# Mutating a nanobody against a class IV adenylate cyclase

The target is a class IV adenylate cyclase from a Spirochaetota bacterium.

Target sequence: MLEVEIKSRCSDLDGVKKTIVESGGTFISTEVEEDWYFNHPGRDFGKTDEALRIRKVNDMVFCTYKGPKLGGKTKTRFEKEVQIHDAVAMQEILQKLGFILYGTVQKKRDVYLLNEVTICCDDVKGLGTFVELEMISNNKEEAEKRLFALAEKLGLSDFITTSYLEMVKGE

Starting nanobody, numbered sequentially along the chain: DVQLQESGGGLVQAGGSLRLSCAASGSFHRFYAVGWWRQAPGKEREFVARILRNGAKDLADSVKGRFTISIDSAENTLALQMNRLKPEDTAVYYCFALRRGEYWGQGTQVTVSS

Here is the predicted structure of the unmutated complex.
Amino acid sequence: MLEVEIKSRCSDLDGVKKTIVESGGTFISTEVEEDWYFNHPGRDFGKTDEALRIRKVNDMVFCTYKGPKLGGKTKTRFEKEVQIHDAVAMQEILQKLGFILYGTVQKKRDVYLLNEVTICCDDVKGLGTFVELEMISNNKEEAEKRLFALAEKLGLSDFITTSYLEMVKGE
Amino acid sequence: DVQLQESGGGLVQAGGSLRLSCAASGSFHRFYAVGWWRQAPGKEREFVARILRNGAKDLADSVKGRFTISIDSAENTLALQMNRLKPEDTAVYYCFALRRGEYWGQGTQVTVSS
Repeated sequence: MLEVEIKSRCSDLDGVKKTIVESGGTFISTEVEEDWYFNHPGRDFGKTDEALRIRKVNDMVFCTYKGPKLGGKTKTRFEKEVQIHDAVAMQEILQKLGFILYGTVQKKRDVYLLNEVTICCDDVKGLGTFVELEMISNNKEEAEKRLFALAEKLGLSDFITTSYLEMVKGE
Repeated sequence: DVQLQESGGGLVQAGGSLRLSCAASGSFHRFYAVGWWRQAPGKEREFVARILRNGAKDLADSVKGRFTISIDSAENTLALQMNRLKPEDTAVYYCFALRRGEYWGQGTQVTVSS
């Protein structure tokens, strides 16, 4: 099973949200997310294609590791996520182990489901507004076609591959 | 990868009660939504109940007042308490979770005899 994702800049989130609902989509939740990304001087996750993150989402906190892409024709990664209760304590643990706080991303995310596609309408502090479309599929090419076709129906045309963290860091 | 496993189904007389449980291969709180859908023979799968990550609950009109959905954080299980069961509630009940896609359990049979 493959997680397939596309992302677009979008200046009219309200219009996209309206179109999602009119197309039969279901609003799932509004999430206020604050992500703390960590790097290590001896490993440089930017070069190794790794990520270590503490995510505060509403009243919950999660610690997530994402490994490099496993190769092949997909964007598959090893990922492990655990819920924790104390973001500051976890940050202190990571810092004692030699990690450094590398960047933060804050966003308000509205999550919709339309058929098999998860649609996230993001308002990212300091960066603007974006839409992410993602689905799970056994066929990457077919999933990409479906995601781009849906994105066109939503009026999205400014696709990007840059992460929010990369944008915050000026990359 | 997400794995969901239902339990608690069975045969019950009309007016009786059952409690369905769903275990996941990780914390239920990591999902945007978790819940239950059901499918009677020859019919489309239909919504029963869900909990959103923010704690909000939604139930189908046909089960409001009779069914209760909850997460037991200590047991890390999603539960569906079904009271005053009717023959119309006979179906395969599926655990459902949403995070970057839809995840479904294998289903558990509930049969309500008149």

All structures here are computed models of the nanobody with its target, and all binding outcomes are predictions drawn from them, not measurements.

1. With tyrosine in place of Arg100 in the nanobody's CDR3 loop, binding is predicted to weaken greatly. The arginine forms salt bridges with target Glu3, Glu5 and Glu134, although it also lies near the positive Lys66. With tyrosine, the model finds no reliable placement for the nanobody. A large neutral ring may suit this acidic patch poorly, and the starting sequence remains the working design.

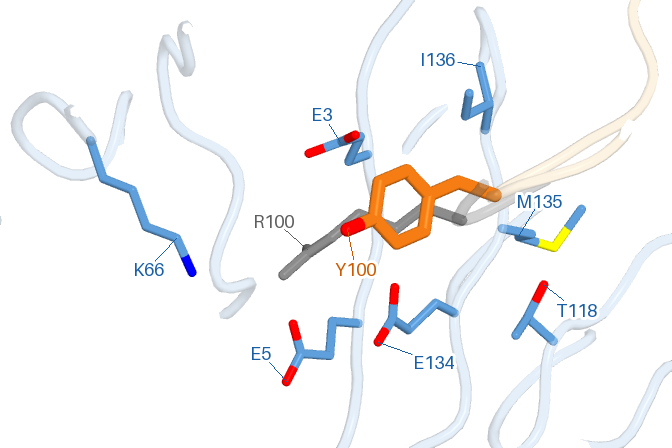
Tyrosine (orange) in place of Arg100 (gray), with target residues including Glu3, Glu5, Lys66 and Glu134 in blue. Only one of the repeated predictions is pictured each time, with dashes for its possible hydrogen bonds; only those that persist from model to model count as bonds in the text.

2. With tyrosine in place of His29 and tryptophan in place of Arg30 in CDR1, plus asparagine in place of Arg100, the complex is expected to form less readily. In the working design, His29 rests against target Met60 and Gln83, and Arg30 against target Phe62. The variant's position is uncertain, and no single mutation can be blamed. None is kept.

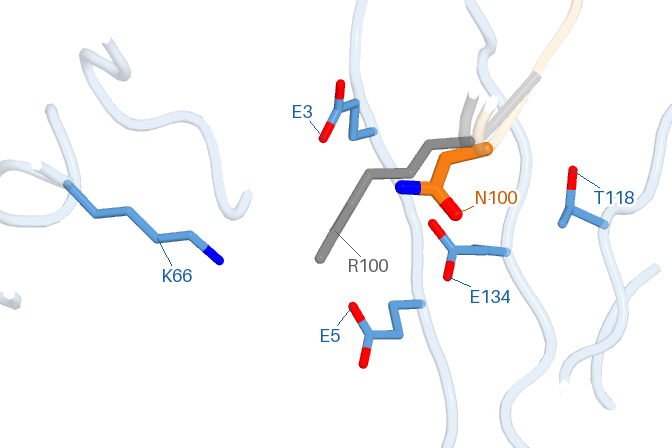
Asparagine in place of Arg100, overlaid on the earlier pose near target Glu3, Glu5 and Glu134.

3. The predicted outcome of histidine in place of Arg100 is an improvement in binding. Histidine gives up the salt bridges but still lies against target Glu3 and Glu134, forming a hydrogen bond to the latter. A compact polar ring plausibly satisfies the acidic patch while easing repulsion from target Lys66, so the salt bridges appear dispensable. His100 enters the working design.

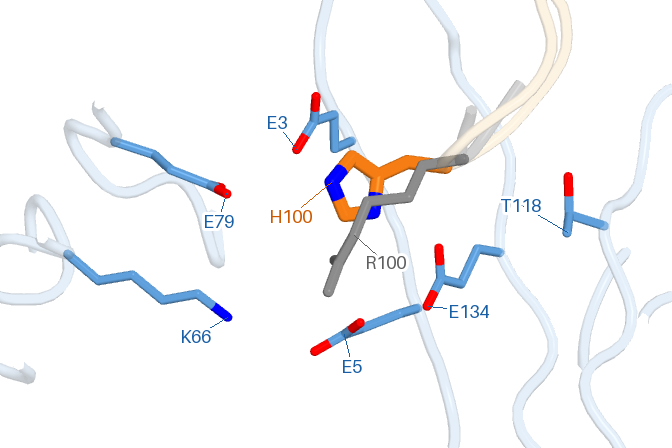
Histidine in place of Arg100, beside target Glu3, Glu5, Lys66 and Glu134.

4. With leucine in place of Gly101 in CDR3, predicted binding stays about the same. The glycine backbone forms a hydrogen bond to target Thr118. With leucine the nanobody sits differently, and the new side chain only grazes target Glu3, Glu79 and Ile136. The added bulk seems to change the arrangement without benefit, and Gly101 stays.

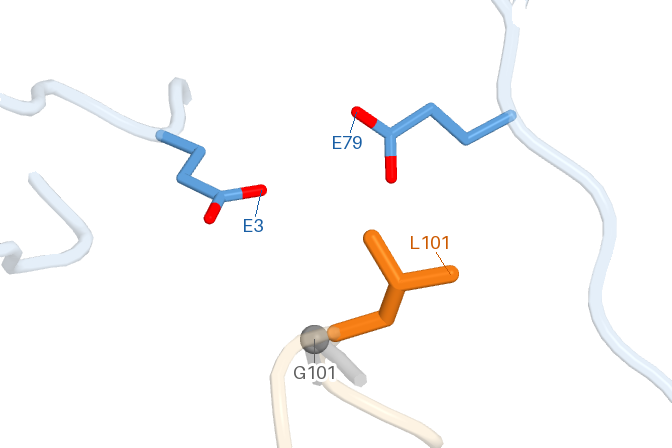
Leucine in place of Gly101 near target Glu3 and Glu79, with the earlier nanobody overlaid on the new pose.

5. With serine in place of Asn54 in CDR2 and isoleucine in place of Leu98 in CDR3, the complex is expected to form more readily. Asn54 only brushes target Asn58, and serine makes no lasting contact. Isoleucine meets the same hydrophobic pair as leucine, target Ile28 and Leu113. Its different branching may fit them better, but this round cannot separate the two mutations. Both are carried forward.

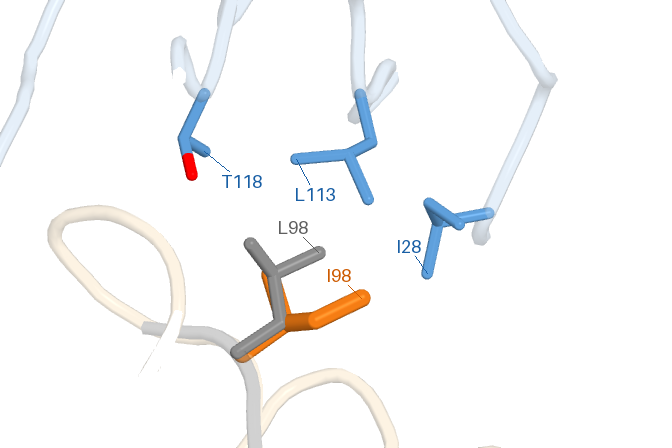
Isoleucine in place of Leu98, with target Ile28, Leu113 and Thr118.

6. The computed outcome of phenylalanine in place of His29 is essentially no change in binding. Either ring lies against target Met60, Phe62 and Gln83, which suggests that this surface does not need histidine's polar nitrogens. Elsewhere, nanobody His100 loses its packing against target Glu134. The working design keeps His29.

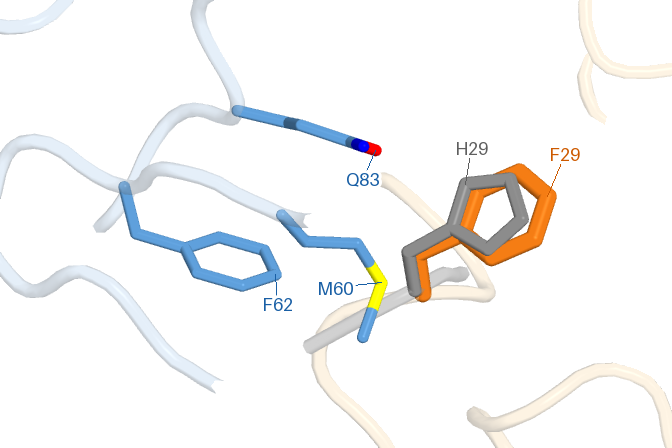
Phenylalanine in place of His29, with target Met60, Phe62 and Gln83.

7. With threonine in place of Gly26 and phenylalanine in place of His29, both in CDR1, binding is predicted to remain much as it is. Gly26 has a marginal contact with target Glu81, while threonine has no steady partner. Phe29 keeps only target Met60, and nanobody Arg30 gains a salt bridge to target Glu81. These shifts may offset each other, and neither mutation is adopted.

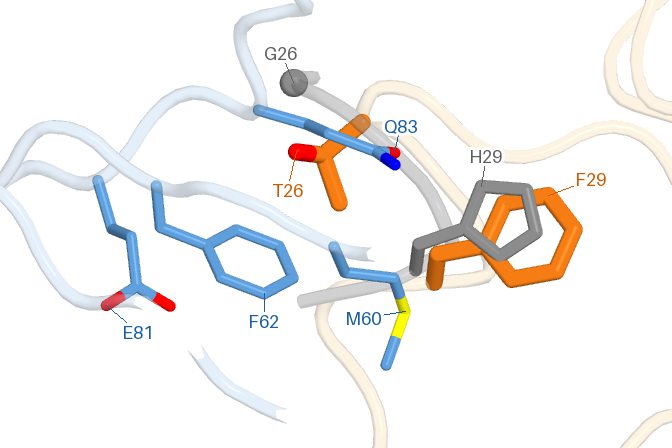
Threonine in place of Gly26 and phenylalanine in place of His29, with target Met60, Phe62, Glu81 and Gln83.

8. With phenylalanine in place of Tyr32 in CDR1, the complex is expected to form less readily. The ring still meets target Glu31 and Val111 and adds Thr118, but without the hydroxyl the hydrogen bond to target Arg109 disappears. That bond is a likely cause of the loss, although nanobody His29 and Arg53 also give up some packing. Tyr32 stays.

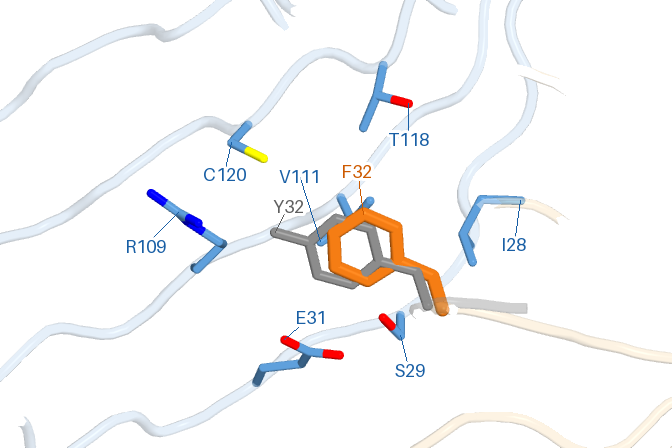
Phenylalanine in place of Tyr32, with target Glu31, Arg109, Val111 and Thr118.

9. For leucine in place of Phe28 and phenylalanine in place of His29 in CDR1, with isoleucine in place of Glu102 in CDR3, the predicted outcome is a large improvement. The contacts do little to explain it. Neither residue at position 28 holds onto the target, Phe29 keeps target Met60 and Gln83 but not Phe62, and Ile102 meets target Leu113 and Glu116 as the glutamate does. Removing a negative charge beside Glu116 may help, but that mutation is not tested alone. All three join the working design.

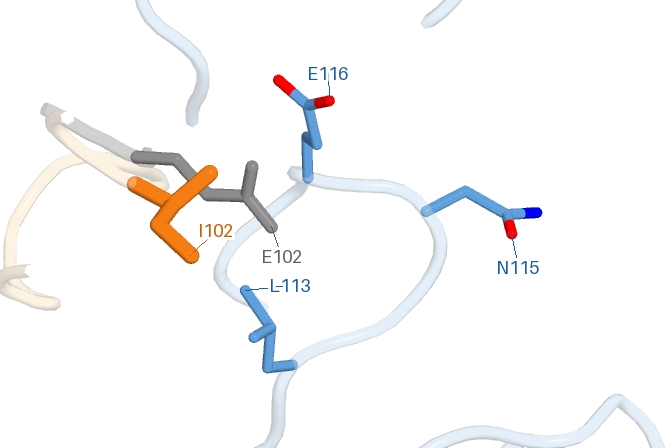
Isoleucine in place of Glu102, with target Leu113, Asn115 and Glu116.

10. With arginine in place of Gly101, binding is predicted to weaken sharply. Arginine gains a salt bridge to target Glu116, but the backbone hydrogen bond to target Thr118 goes. Other loops are affected too: nanobody Tyr32 loses its bond to target Arg109, and nanobody Leu52 leaves target Ile28. The new charge pair apparently cannot pay for shifting the wider interface. Gly101 is retained.

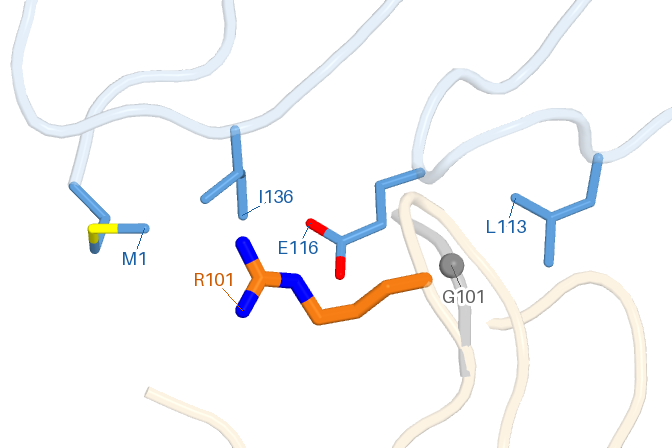
Arginine in place of Gly101 near target Leu113, Glu116 and Ile136, with the earlier nanobody overlaid on the new pose.

11. With tyrosine in place of Arg30, leucine in place of Tyr32 and phenylalanine in place of Ile98, the complex is expected to form far less readily. No dependable arrangement emerges. Arg30 has only faint contacts to lose, but leucine cannot reproduce the Tyr32 bond to target Arg109, and phenylalanine may crowd target Ile28 and Leu113. The share of each is unknown, and all are dropped.

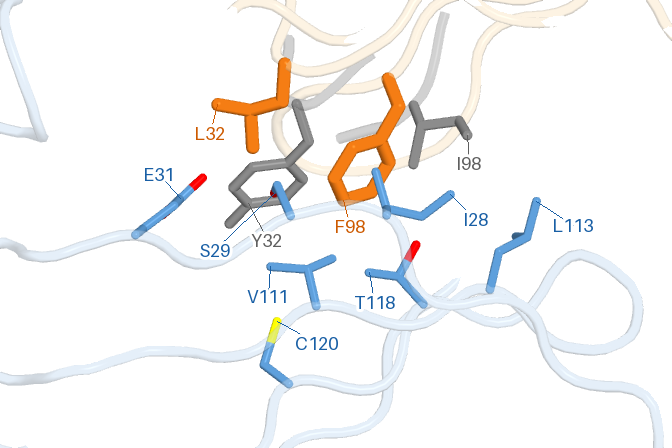
Leucine in place of Tyr32 and phenylalanine in place of Ile98, with target Ile28, Glu31, Val111 and Leu113.

12. The computed outcome of histidine in place of Tyr32 and phenylalanine in place of Gly101 is a large loss of binding. The model cannot place this variant with confidence. The shorter histidine may fail to reach target Arg109, and a ring at position 101 may disturb the backbone bond to target Thr118, but both explanations are conjecture. The working design is unchanged.

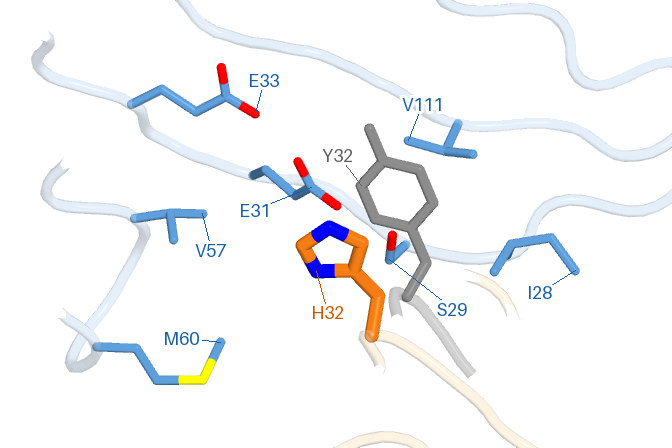
Histidine in place of Tyr32, with target Ile28, Glu31 and Val111.

13. With histidine in place of Arg53 in CDR2 and serine in place of Tyr103 in CDR3, binding is predicted to weaken greatly. Histidine still touches target Val57 and Met60, but trades a salt bridge with target Glu31 for a hydrogen bond. Serine scarcely reaches target Ile136, against which the tyrosine rests. Nanobody Ser27, Ile98 and Arg99 also lose contacts. Lost charge and lost hydrophobic surface may both contribute, and neither mutation is kept.

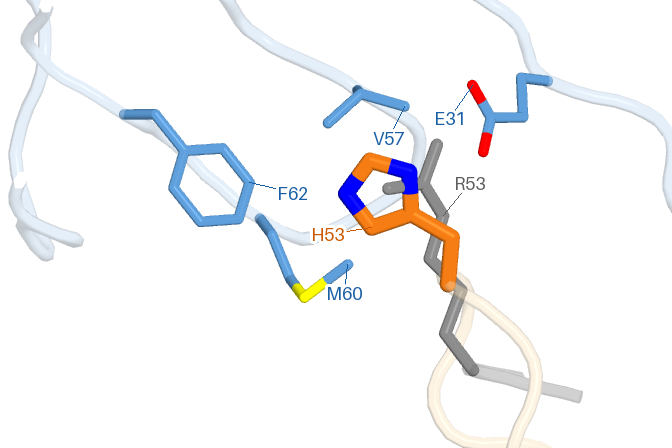
Histidine in place of nanobody Arg53, with target Glu31, Val57, Met60 and Phe62.

14. With valine in place of Leu52 in CDR2, the complex is expected to form more readily. Valine keeps the contact with target Ile28 and adds Ser29. Nanobody Arg50 now also reaches target Ile28, and nanobody Tyr32 reaches target Thr118. The shorter side chain may let its neighbors settle closer to the target's strands. Val52 joins the working design.

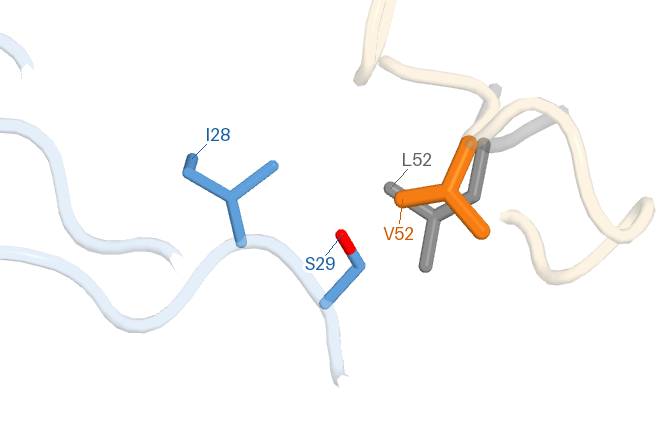
Valine in place of Leu52, with target Ile28 and Ser29.

15. The predicted outcome of lysine in place of Arg50 in CDR2 is a loss of binding. Lysine preserves the charge and the contact with target Ile28, and nanobody Arg53 gains a salt bridge to target Glu33. However, nanobody Val52 parts from target Ile28, and nanobody Ile98 from target Leu113. Arginine's shape may support this hydrophobic cluster in a way that charge alone cannot. Arg50 stays.

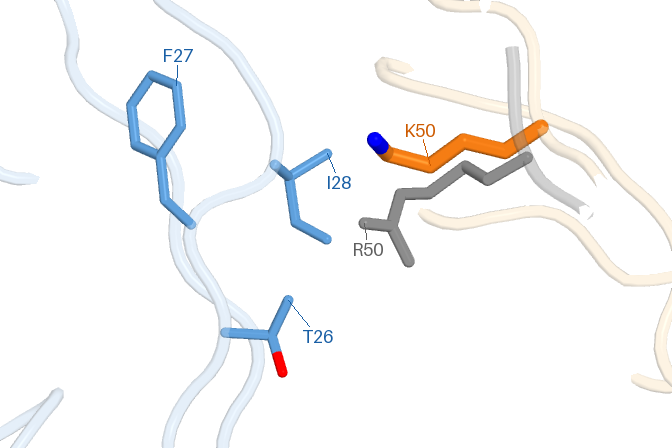
Lysine in place of Arg50, with target Thr26, Phe27 and Ile28.

The best design overall comes from round 14. It carries Leu28, Phe29, Val52, Ser54, Ile98, His100 and Ile102, has a confidently modeled interface, and is predicted to bind far better than the starting nanobody.

Final sequence: DVQLQESGGGLVQAGGSLRLSCAASGSLFRFYAVGWWRQAPGKEREFVARIVRSGAKDLADSVKGRFTISIDSAENTLALQMNRLKPEDTAVYYCFAIRHGIYWGQGTQVTVSS

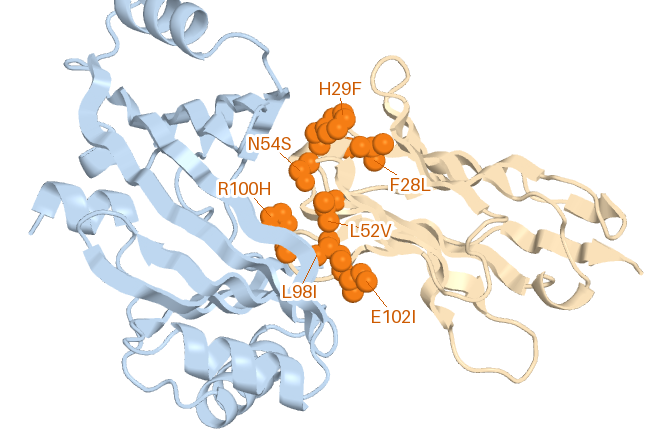
The final complex, with the target pale blue, the nanobody pale orange and side chains that differ from the start as orange spheres.

The predictions favor a binder that covers this target's strands with compact hydrophobic side chains and well-placed polar groups. Around target Ile28 and Leu113, they favor valine at nanobody position 52 and arginine over lysine at 50, alongside isoleucine at 98. Position 32 calls for tyrosine, whose ring lies on target Val111 while its hydroxyl reaches Arg109. At position 100, histidine is the best of the residues tried against target Glu3 and Glu134.

Other preferences rest on combined mutations and are less certain: arginine at 53 to pair with target Glu31, tyrosine at 103 against target Ile136, and isoleucine at 102 beside target Glu116. Position 29 accepts histidine or phenylalanine against target Met60. Nanobody Ser27 and Arg99 make polar contacts with target Gln83 and Glu81, respectively, but are never varied.

The predictions argue against removing the Tyr32 hydroxyl, placing tyrosine at 100, or enlarging Gly101, whose backbone bonds to target Thr118 and whose tested replacements are neutral at best. They also disfavor gaining a salt bridge at the expense of established packing and hydrogen bonds.